Which binder side chains suit an acidic, Phe-centred patch on a phosphopantetheine-binding protein

The target was a phosphopantetheine-binding protein from Eubacteriales Family XIII. Incertae Sedis, and the sequence used may be only one domain of it. Proteins of this family typically carry a phosphopantetheine arm on a conserved serine.

Target sequence: MDKYEQIARTVLEDACETDEIFEDYDMDLLDTGYLDSFALLEIIVSVEEAMGIKVKPTDINKEDIRTVNNFIRFLKKEGGGIADKLYL

The site combined acidic and greasy surface. One helix supplied Glu13, Asp14, Ala15 and Cys16, with Glu17 in the loop just after it. Thr32 led into a second loop, Gly33 to Asp36, and then came a helical stretch with Phe38, Ala39, Leu41, Glu42, Val45, Ser46 and Glu49. A binder therefore had carboxylates to satisfy around a hydrophobic centre at Phe38 and Leu41.

The binder was a nanobody of 119 residues, numbered here straight along the chain rather than by an antibody scheme.

Starting binder: QVQLVESGGGLVQPGGSLRLSCAASGFTLGDYRLYWVRQAPGKGPEWLSHMRSKSDKTKYTDSVKGRFTISRDNAKNTLYLQMNSLKPDDTAVYYCVARKVGRGPSVYWGQGTQVTVSS

Folding the sequences together gives this model.
Amino acid sequence: MDKYEQIARTVLEDACETDEIFEDYDMDLLDTGYLDSFALLEIIVSVEEAMGIKVKPTDINKEDIRTVNNFIRFLKKEGGGIADKLYL
Amino acid sequence: QVQLVESGGGLVQPGGSLRLSCAASGFTLGDYRLYWVRQAPGKGPEWLSHMRSKSDKTKYTDSVKGRFTISRDNAKNTLYLQMNSLKPDDTAVYYCVARKVGRGPSVYWGQGTQVTVSS
């Protein structure tokens, strides 16, 4: 399990207070009600702590937390693509 | 009927203390993820602290860490925010928020209580 998936699982399991959301990484967490747009307020802080970065409110939206997979992609984007360090 | 009612706000001098209360009715507070959020005039809401459902695990934003303490009294079905070392920048309307965890959207807000920190 890569670093960004580990961070995503930790942040989302805490915010949702369940691991059942990991049964389907493409499940819509907003439509199901496991999350809502209010959760963005705390998720930003959790990401900043876990990754040691600053996240502007304009850099994240509810589509970034809509699914586990979307959130992993968001974290990779904010982390500067560490998984892309195969060059040279 | 589900309701959250904040109290304990008021005018306080810089360096002073206040304790906010949030009394819940219609549901058991300890079954919910609980938050304190504030909104200063002309600004968006700022998440301050939360308490995990069914536990005493807490988290704070950096600007209040060490000065504010979230707590819950299950017997009184009441959430508290102890605010110490208050600064003028803490002036805001303070809201308690309860979020039902799991499937189904369920977020309840109180009406808010005004805290004014001024000399």

In the starting model, binder Arg33 (CDR1) formed salt bridges with target Asp14, Glu17 and Glu42, and Arg52 (CDR2) formed one with Asp14. Binder Val37, Val97 and Trp109 lay against target Phe38, while Trp47 covered Leu41, Glu42 and Val45. In CDR3, the side chain of binder Arg99 hydrogen bonded to the target backbone at Ala15 and Tyr34, and the backbones of binder Gly104 and target Thr32 were hydrogen bonded to each other.

Both the structures and the binding effects described here were computed, and none of them was measured. Edits were tried one at a time, each on the best design so far, called the reference below.

Trial 1 was p.Arg52Tyr, in CDR2 of the binder. Arg52 formed a salt bridge with target Asp14 and lay against Glu17. The p.Arg52Tyr variant was predicted to bind the target far worse, so it was dropped. The model gave no trustworthy placement for Tyr52, so its new contacts can't be read. A likely reason is charge: tyrosine is neutral and can't replace arginine's salt bridge.

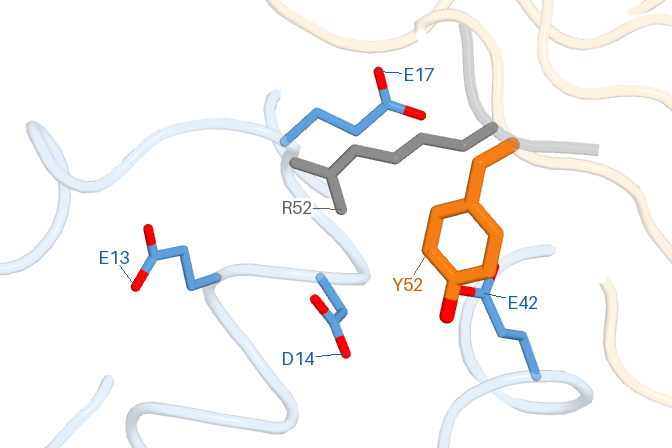
Close-up of p.Arg52Tyr, old side chain gray and new one orange, with target Glu13, Asp14, Glu17 and Glu42 in blue. In every panel, a dashed line is a polar contact in that particular model; only those that persist from model to model count as bonds in the text.

Trial 2 was p.Ser53Asp, next door in CDR2. Ser53 hydrogen bonded to target Glu17 twice over, through its backbone and through its side chain. The edit p.Ser53Asp left the binder a far weaker one by prediction, and the reference stayed as it was. The pose was again too uncertain to list contacts. Aspartate would bring a negative charge towards the negative Glu17, which probably counted against it.

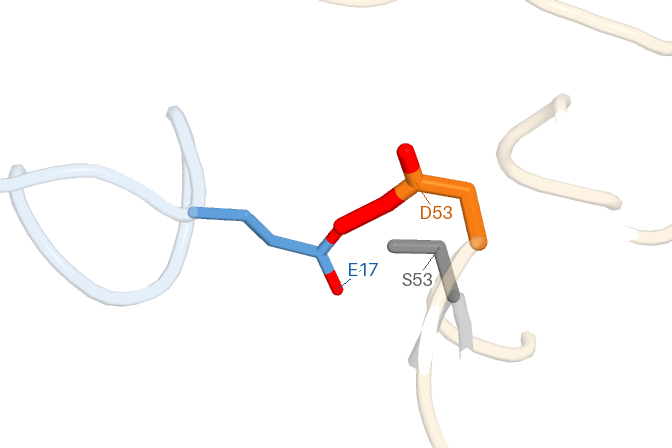
Close-up of p.Ser53Asp, with target Glu17 drawn.

Trial 3 was p.His50Arg, also in CDR2. His50 sat near target Asp14 and Glu42 but made only marginal contact with them. In simulations of the complex, the p.His50Arg variant was predicted to bind far less favorably than the reference, and it was not kept. No reliable position emerged for Arg50. An added positive charge looks attractive beside two acids, so charge matching alone didn't predict this result. Arginine's greater size may have been the problem.

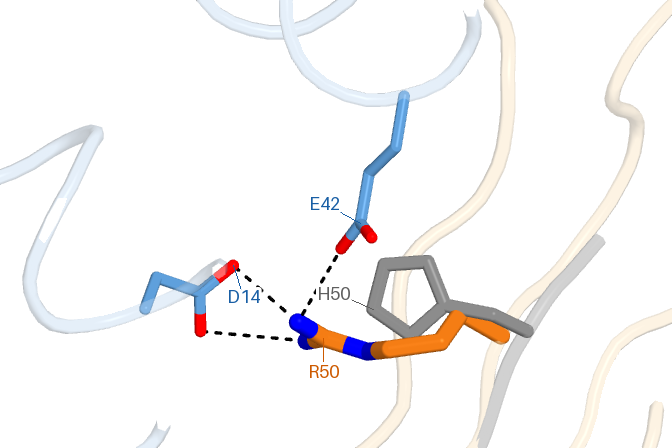
Close-up of p.His50Arg, with target Asp14 and Glu42 drawn.

Trial 4 was p.Gly102Ile, in CDR3. Gly102 lay close to target Cys16, Gly33 and Tyr34 without a firm contact to any of them. For the binder carrying p.Gly102Ile, association with the target was predicted to be strongly disfavored relative to the reference, which was left unchanged. The modelled pose couldn't be trusted. Isoleucine is much bulkier than glycine, and there may have been no room for it.

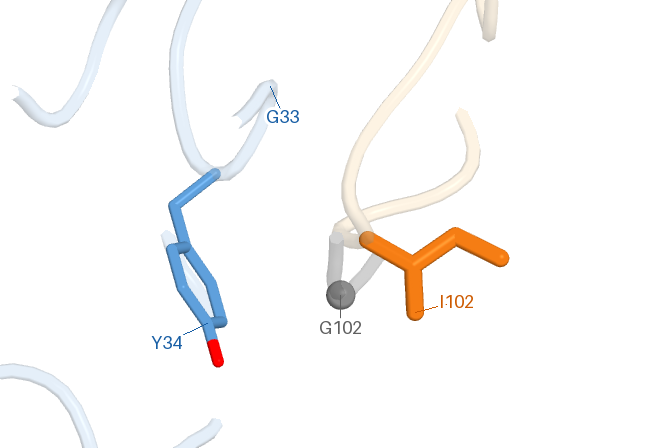
Close-up of p.Gly102Ile, the variant laid onto the earlier design's pose, with target Gly33 and Tyr34 drawn.

Trial 5 was p.Lys59Tyr, at the far end of CDR2. Lys59 hydrogen bonded to target Ser46 and formed a salt bridge with Glu49. Carrying p.Lys59Tyr, the binder was expected to attach to the target far less firmly, and the edit was discarded. No dependable contacts could be assigned to Tyr59. The loss of the positive charge that had paired with Glu49 is a plausible cause.

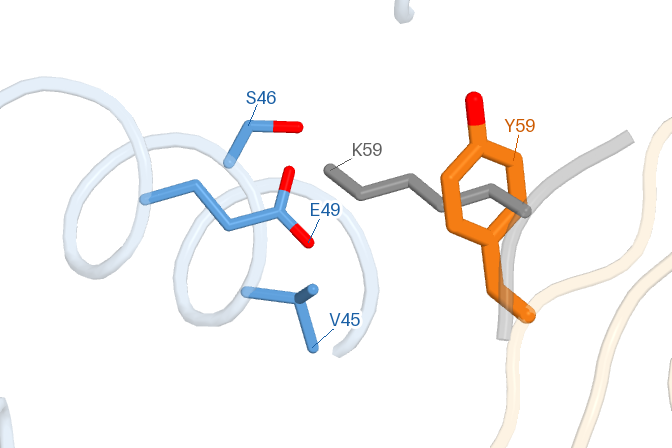
Close-up of p.Lys59Tyr, with target Val45, Ser46 and Glu49 drawn.

Trial 6 was p.Ser53Gly, back at the residue that hydrogen bonded to target Glu17 through both backbone and side chain. The p.Ser53Gly variant was predicted to bind the target far worse, so the reference kept Ser53. The new interface wasn't resolved with any confidence. Glycine has no side chain to offer Glu17, so the loss of that hydrogen bond may have contributed.

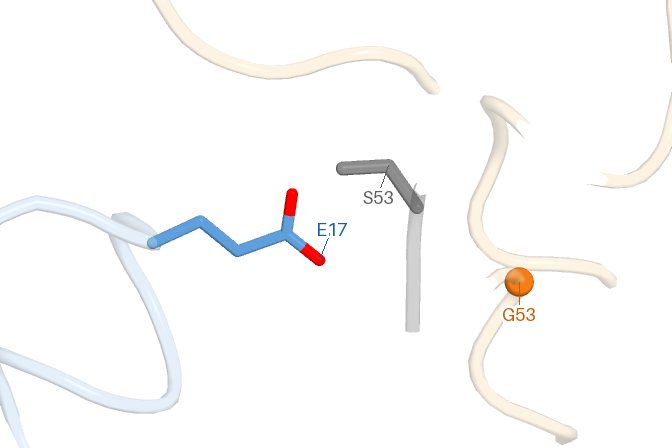
Close-up of p.Ser53Gly, with target Glu17 drawn.

Trial 7 was p.Arg33Leu, in CDR1. Arg33 formed salt bridges with target Asp14, Glu17 and Glu42, hydrogen bonded to the backbone of Asp14, and rested against Ala15 and Glu17. The edit p.Arg33Leu left a far weaker binder by prediction, and it went no further. The model couldn't place Leu33 convincingly. Leucine is uncharged, so it could satisfy none of the three acids, which probably explains much of the drop.

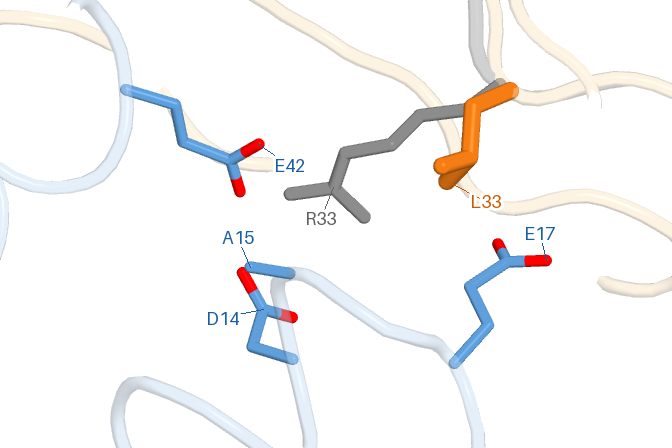
Close-up of p.Arg33Leu, with target Asp14, Ala15, Glu17 and Glu42 drawn.

Trial 8 was p.Gly102Gln, at the CDR3 glycine that sat near target Cys16, Gly33 and Tyr34 without gripping them. In simulations of the complex, the p.Gly102Gln variant was predicted to bind less favorably than the reference, which was retained. This time the pose was readable. Gln102 made only a marginal contact with Gly33. Binder Arg33 now lay against Asp14, but the backbone hydrogen bonding between binder Gly104 and target Thr32 was gone. The larger side chain may have disturbed the loop around it.

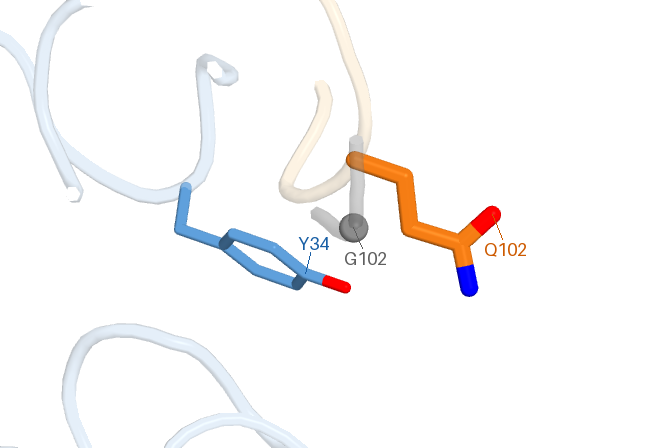
Close-up of p.Gly102Gln, with target Tyr34 drawn.

Trial 9 was p.Tyr35Asp, in CDR1. Tyr35 lay against target Phe38 and Glu42 and also hydrogen bonded to Glu42. For the binder carrying p.Tyr35Asp, association with the target was predicted to be disfavored relative to the reference, so Tyr35 stayed. No confident contacts were available for Asp35. The edit swapped an aromatic ring for a negative charge close to Glu42, a poor match on general grounds.

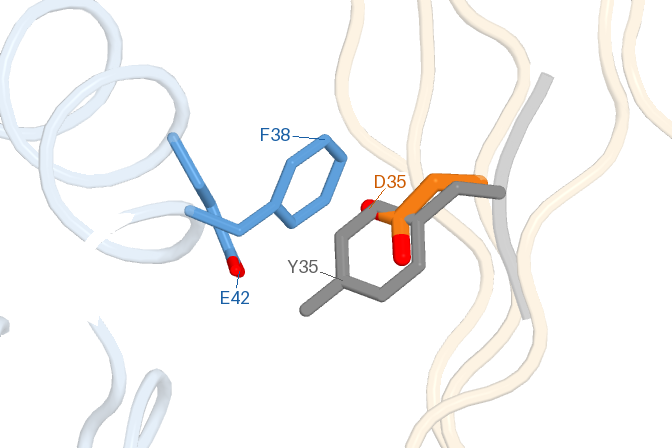
Close-up of p.Tyr35Asp, with target Phe38 and Glu42 drawn.

Trial 10 was p.Pro105Ser, in CDR3. Pro105 was close to target Gly33 but had no real hold on it. Carrying p.Pro105Ser, the binder was expected to attach to the target more firmly, and the edit was carried forward into the reference. Ser105 and target Gly33 were now hydrogen bonded backbone to backbone. Serine's backbone is freer to hydrogen bond than proline's, which may account for the predicted gain.

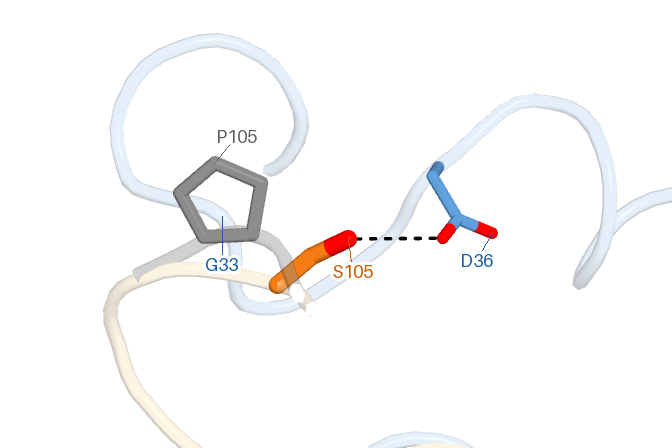
Close-up of p.Pro105Ser, with target Gly33 and Asp36 drawn.

Trial 11 was p.Ser106Tyr, one residue along in CDR3 and made on the reference that now held Ser105. Ser106 had no lasting contact with the target. The p.Ser106Tyr variant was predicted to bind the target better, and it became the new reference. Tyr106 had no lasting target contact either, so the contacts don't explain the improvement.

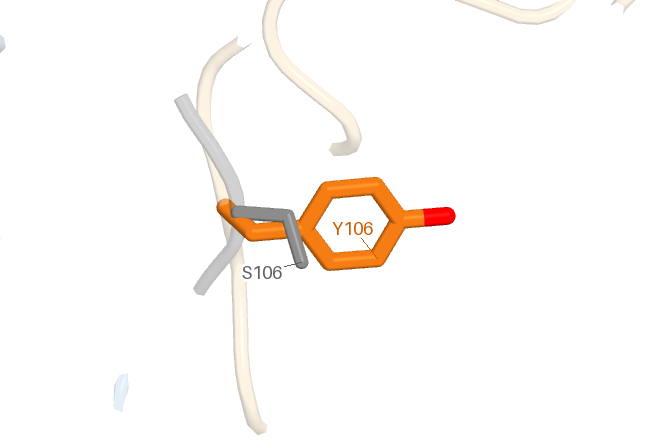
Close-up of p.Ser106Tyr, with no target residue close enough to be drawn.

Trial 12 was p.Arg33Lys, in CDR1, on the reference with Ser105 and Tyr106. Arg33 still formed salt bridges with target Asp14, Glu17 and Glu42 and still hydrogen bonded to the backbone of Asp14. The edit p.Arg33Lys left a stronger binder by prediction, and Lys33 was carried forward. Lys33 kept the hydrogen bond to the Asp14 backbone, the salt bridge with Glu42 and the contact with Glu17, but lost its salt bridges with Asp14 and Glu17. Elsewhere, binder His50 gained a hydrogen bond to Asp14, Lys59 a salt bridge with Asp14, and Arg99 a salt bridge with Asp36. Lysine keeps the positive charge, and these new partners may have more than repaid what it gave up.

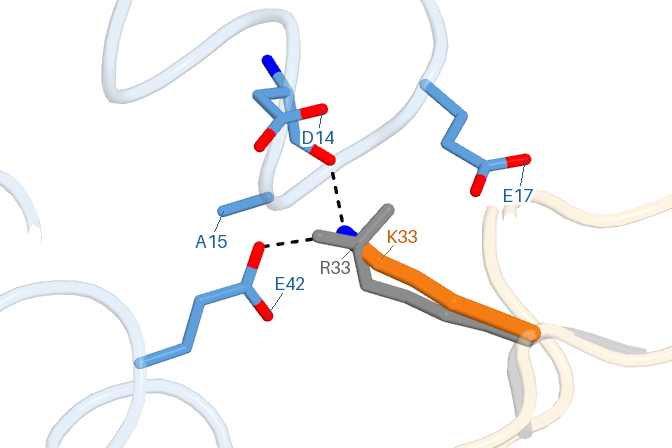
Close-up of p.Arg33Lys, with target Asp14, Ala15, Glu17 and Glu42 drawn.

Trial 13 was p.Arg103Pro, in CDR3. Arg103 lay against target Thr32 and Tyr34. In simulations of the complex, the p.Arg103Pro variant was predicted to bind about as favorably as the reference, and Arg103 was kept. Pro103 still touched Tyr34 but no longer Thr32. The surviving contact with Tyr34 may be why so little changed.

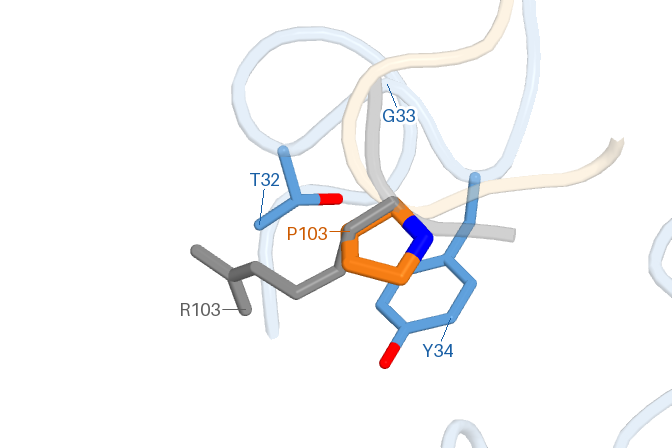
Close-up of p.Arg103Pro, with target Thr32, Gly33 and Tyr34 drawn.

Trial 14 was p.Val101Tyr, in CDR3. Val101 rested against target Glu17. For the binder carrying p.Val101Tyr, association with the target was predicted to be strongly disfavored relative to the reference, so Val101 remained. Tyr101 actually reached more of the target: it touched Cys16, Glu17 and Thr18 and hydrogen bonded to the Cys16 backbone, while binder Arg52 gained a salt bridge with Glu17. In exchange, Arg99 came away from Phe38, Arg103 from Tyr34, and Gly104 lost its backbone hydrogen bonding with Thr32. The bulkier side chain may have pushed the rest of CDR3 out of place.

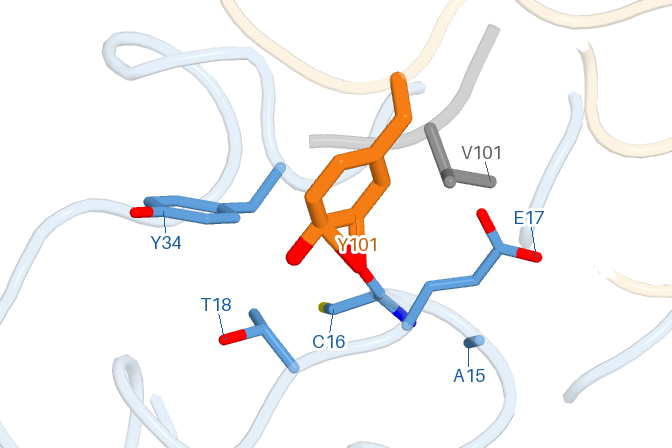
Close-up of p.Val101Tyr, with target Ala15, Cys16, Glu17, Thr18 and Tyr34 drawn.

Trial 15 was p.Tyr35Trp, in CDR1, where Tyr35 covered target Phe38 and Glu42 and hydrogen bonded to Glu42. Carrying p.Tyr35Trp, the binder was expected to attach to the target far less firmly, and the reference was unchanged. Trp35 had no reliable placement. Tryptophan is aromatic too, so aromaticity alone wasn't enough, and its larger size may have been a poor fit.

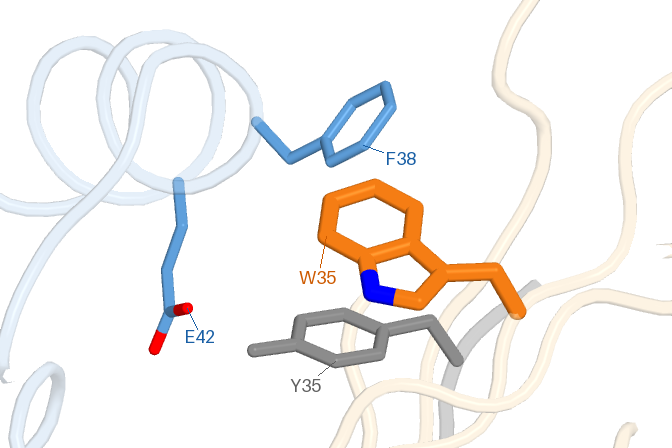
Close-up of p.Tyr35Trp, with target Phe38 and Glu42 drawn.

Trial 16 was p.Arg99Trp, in CDR3. Arg99 hydrogen bonded to the target backbone at Ala15 and Tyr34, formed a salt bridge with Asp36 and lay against Phe38. The p.Arg99Trp variant was predicted to bind the target far worse and was dropped. The model offered no pose worth interpreting. Tryptophan carries no charge to pair with Asp36, a likely part of the cost.

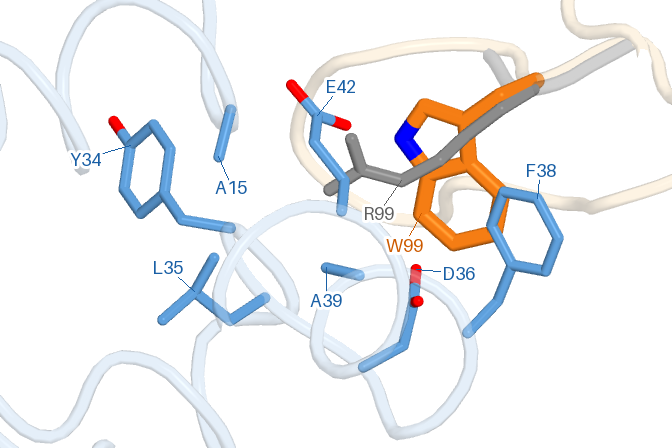
Close-up of p.Arg99Trp, the variant laid onto the earlier design's pose, with target Ala15, Tyr34, Leu35, Asp36, Phe38, Ala39 and Glu42 drawn.

Trial 17 was p.Val101Lys, at the CDR3 valine resting against target Glu17. The edit p.Val101Lys left a far weaker binder by prediction, and Val101 stayed in the reference. Lys101 still touched Glu17, but no salt bridge between them was modelled, although binder Arg52 gained one with Glu17. Ser105 lost a hydrogen bond to Asp36, and Val107 lost its contact with Phe38. Those losses may outweigh the apparent charge match.

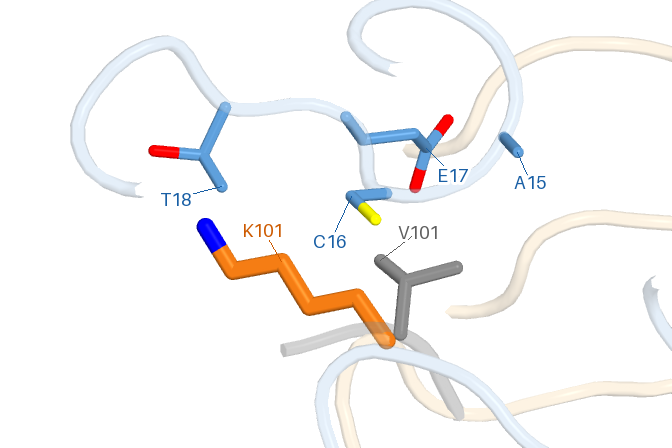
Close-up of p.Val101Lys, with target Ala15, Cys16, Glu17 and Thr18 drawn.

Trial 18 was p.Ser53Asp again, now on the reference with Lys33, Ser105 and Tyr106. Ser53 still hydrogen bonded to target Glu17 through both backbone and side chain. In simulations of the complex, the p.Ser53Asp variant was predicted to bind far less favorably than the reference, and it was rejected in this setting too. Here the pose could be read: the backbone hydrogen bond to Glu17 survived, but the side chain's was gone. Arg52 gained a salt bridge with Glu17 and Ser105 a contact with Gly33, while Lys59 lost its salt bridge with Asp14 and Gly104 its backbone hydrogen bonding with Thr32. Two negative side chains, Asp53 and Glu17, now sat close together, and their repulsion is the likeliest reason.

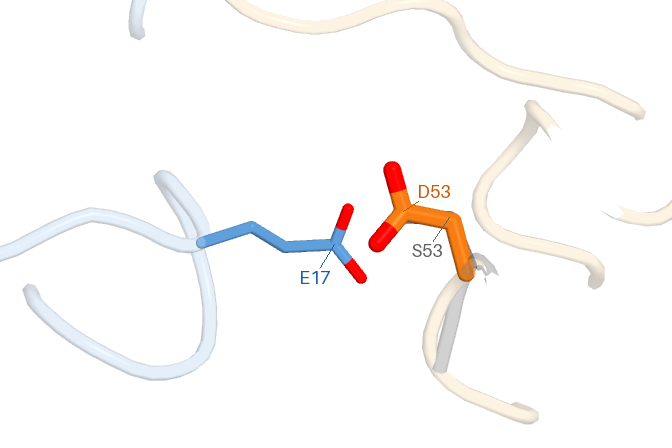
Close-up of p.Ser53Asp on the later reference, with target Glu17 drawn.

Trial 19 was p.Arg103Asn, in CDR3, where Arg103 lay against target Thr32 and Tyr34. For the binder carrying p.Arg103Asn, association with the target was predicted to be disfavored relative to the reference, so Arg103 stayed. Asn103 gained backbone hydrogen bonding with Thr32 but no longer touched Tyr34. Arg52 and Arg99 picked up salt bridges with Glu17 and Glu42, yet Val101 lost Glu17, Gly104 lost Thr32 and Ser105 lost Gly33. The shorter asparagine may simply not reach Tyr34.

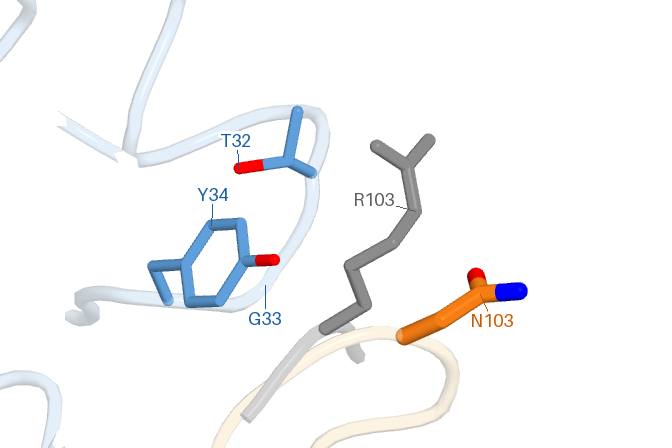
Close-up of p.Arg103Asn, with target Thr32, Gly33 and Tyr34 drawn.

The overall best was therefore the reference from trial 12, which carried p.Pro105Ser, p.Ser106Tyr and p.Arg33Lys. It was predicted to bind far better than the starting design, with a confidently modelled interface.

Final binder: QVQLVESGGGLVQPGGSLRLSCAASGFTLGDYKLYWVRQAPGKGPEWLSHMRSKSDKTKYTDSVKGRFTISRDNAKNTLYLQMNSLKPDDTAVYYCVARKVGRGSYVYWGQGTQVTVSS

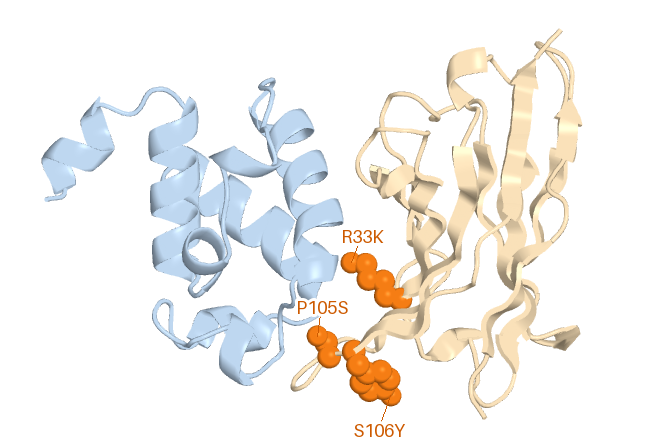
The whole final complex, target pale blue and binder pale orange, with the side chains that differ from the start shown as orange spheres.

What does this target want from a binder? Above all, the predictions favored positive charge against its acids. At position 33, lysine was predicted to do better than arginine and leucine far worse, so a charged residue is favored there, preferably lysine. Arginine is favored at 52 and 99 and lysine at 59, although only one uncharged aromatic was tried at each. More charge was not always better, since arginine at 50 and lysine at 101 were both strongly disfavored.

Facing Glu17, the predictions favored a small, neutral, polar residue at 53. Serine came out ahead of glycine, and ahead of aspartate in both settings, so negative charge is best avoided there. Tyrosine is favored at 35, where it meets Phe38 and Glu42; neither aspartate nor the larger tryptophan replaced it.

In CDR3, the predictions favored staying compact at 101 and 102, with valine and glycine. Position 103 was more tolerant: proline matched arginine and kept the Tyr34 contact, while asparagine lost it and was predicted to do worse. Serine is favored over proline at 105, probably for its backbone hydrogen bonding with Gly33. Tyrosine is favored over serine at 106, for reasons the contacts don't show.

The hydrophobic centre around Phe38 and Leu41 was covered in the final model by Val37, Pro45, Trp47, Val97, Val107 and Trp109. None of these was varied, so keeping them is a sensible default rather than a tested lesson.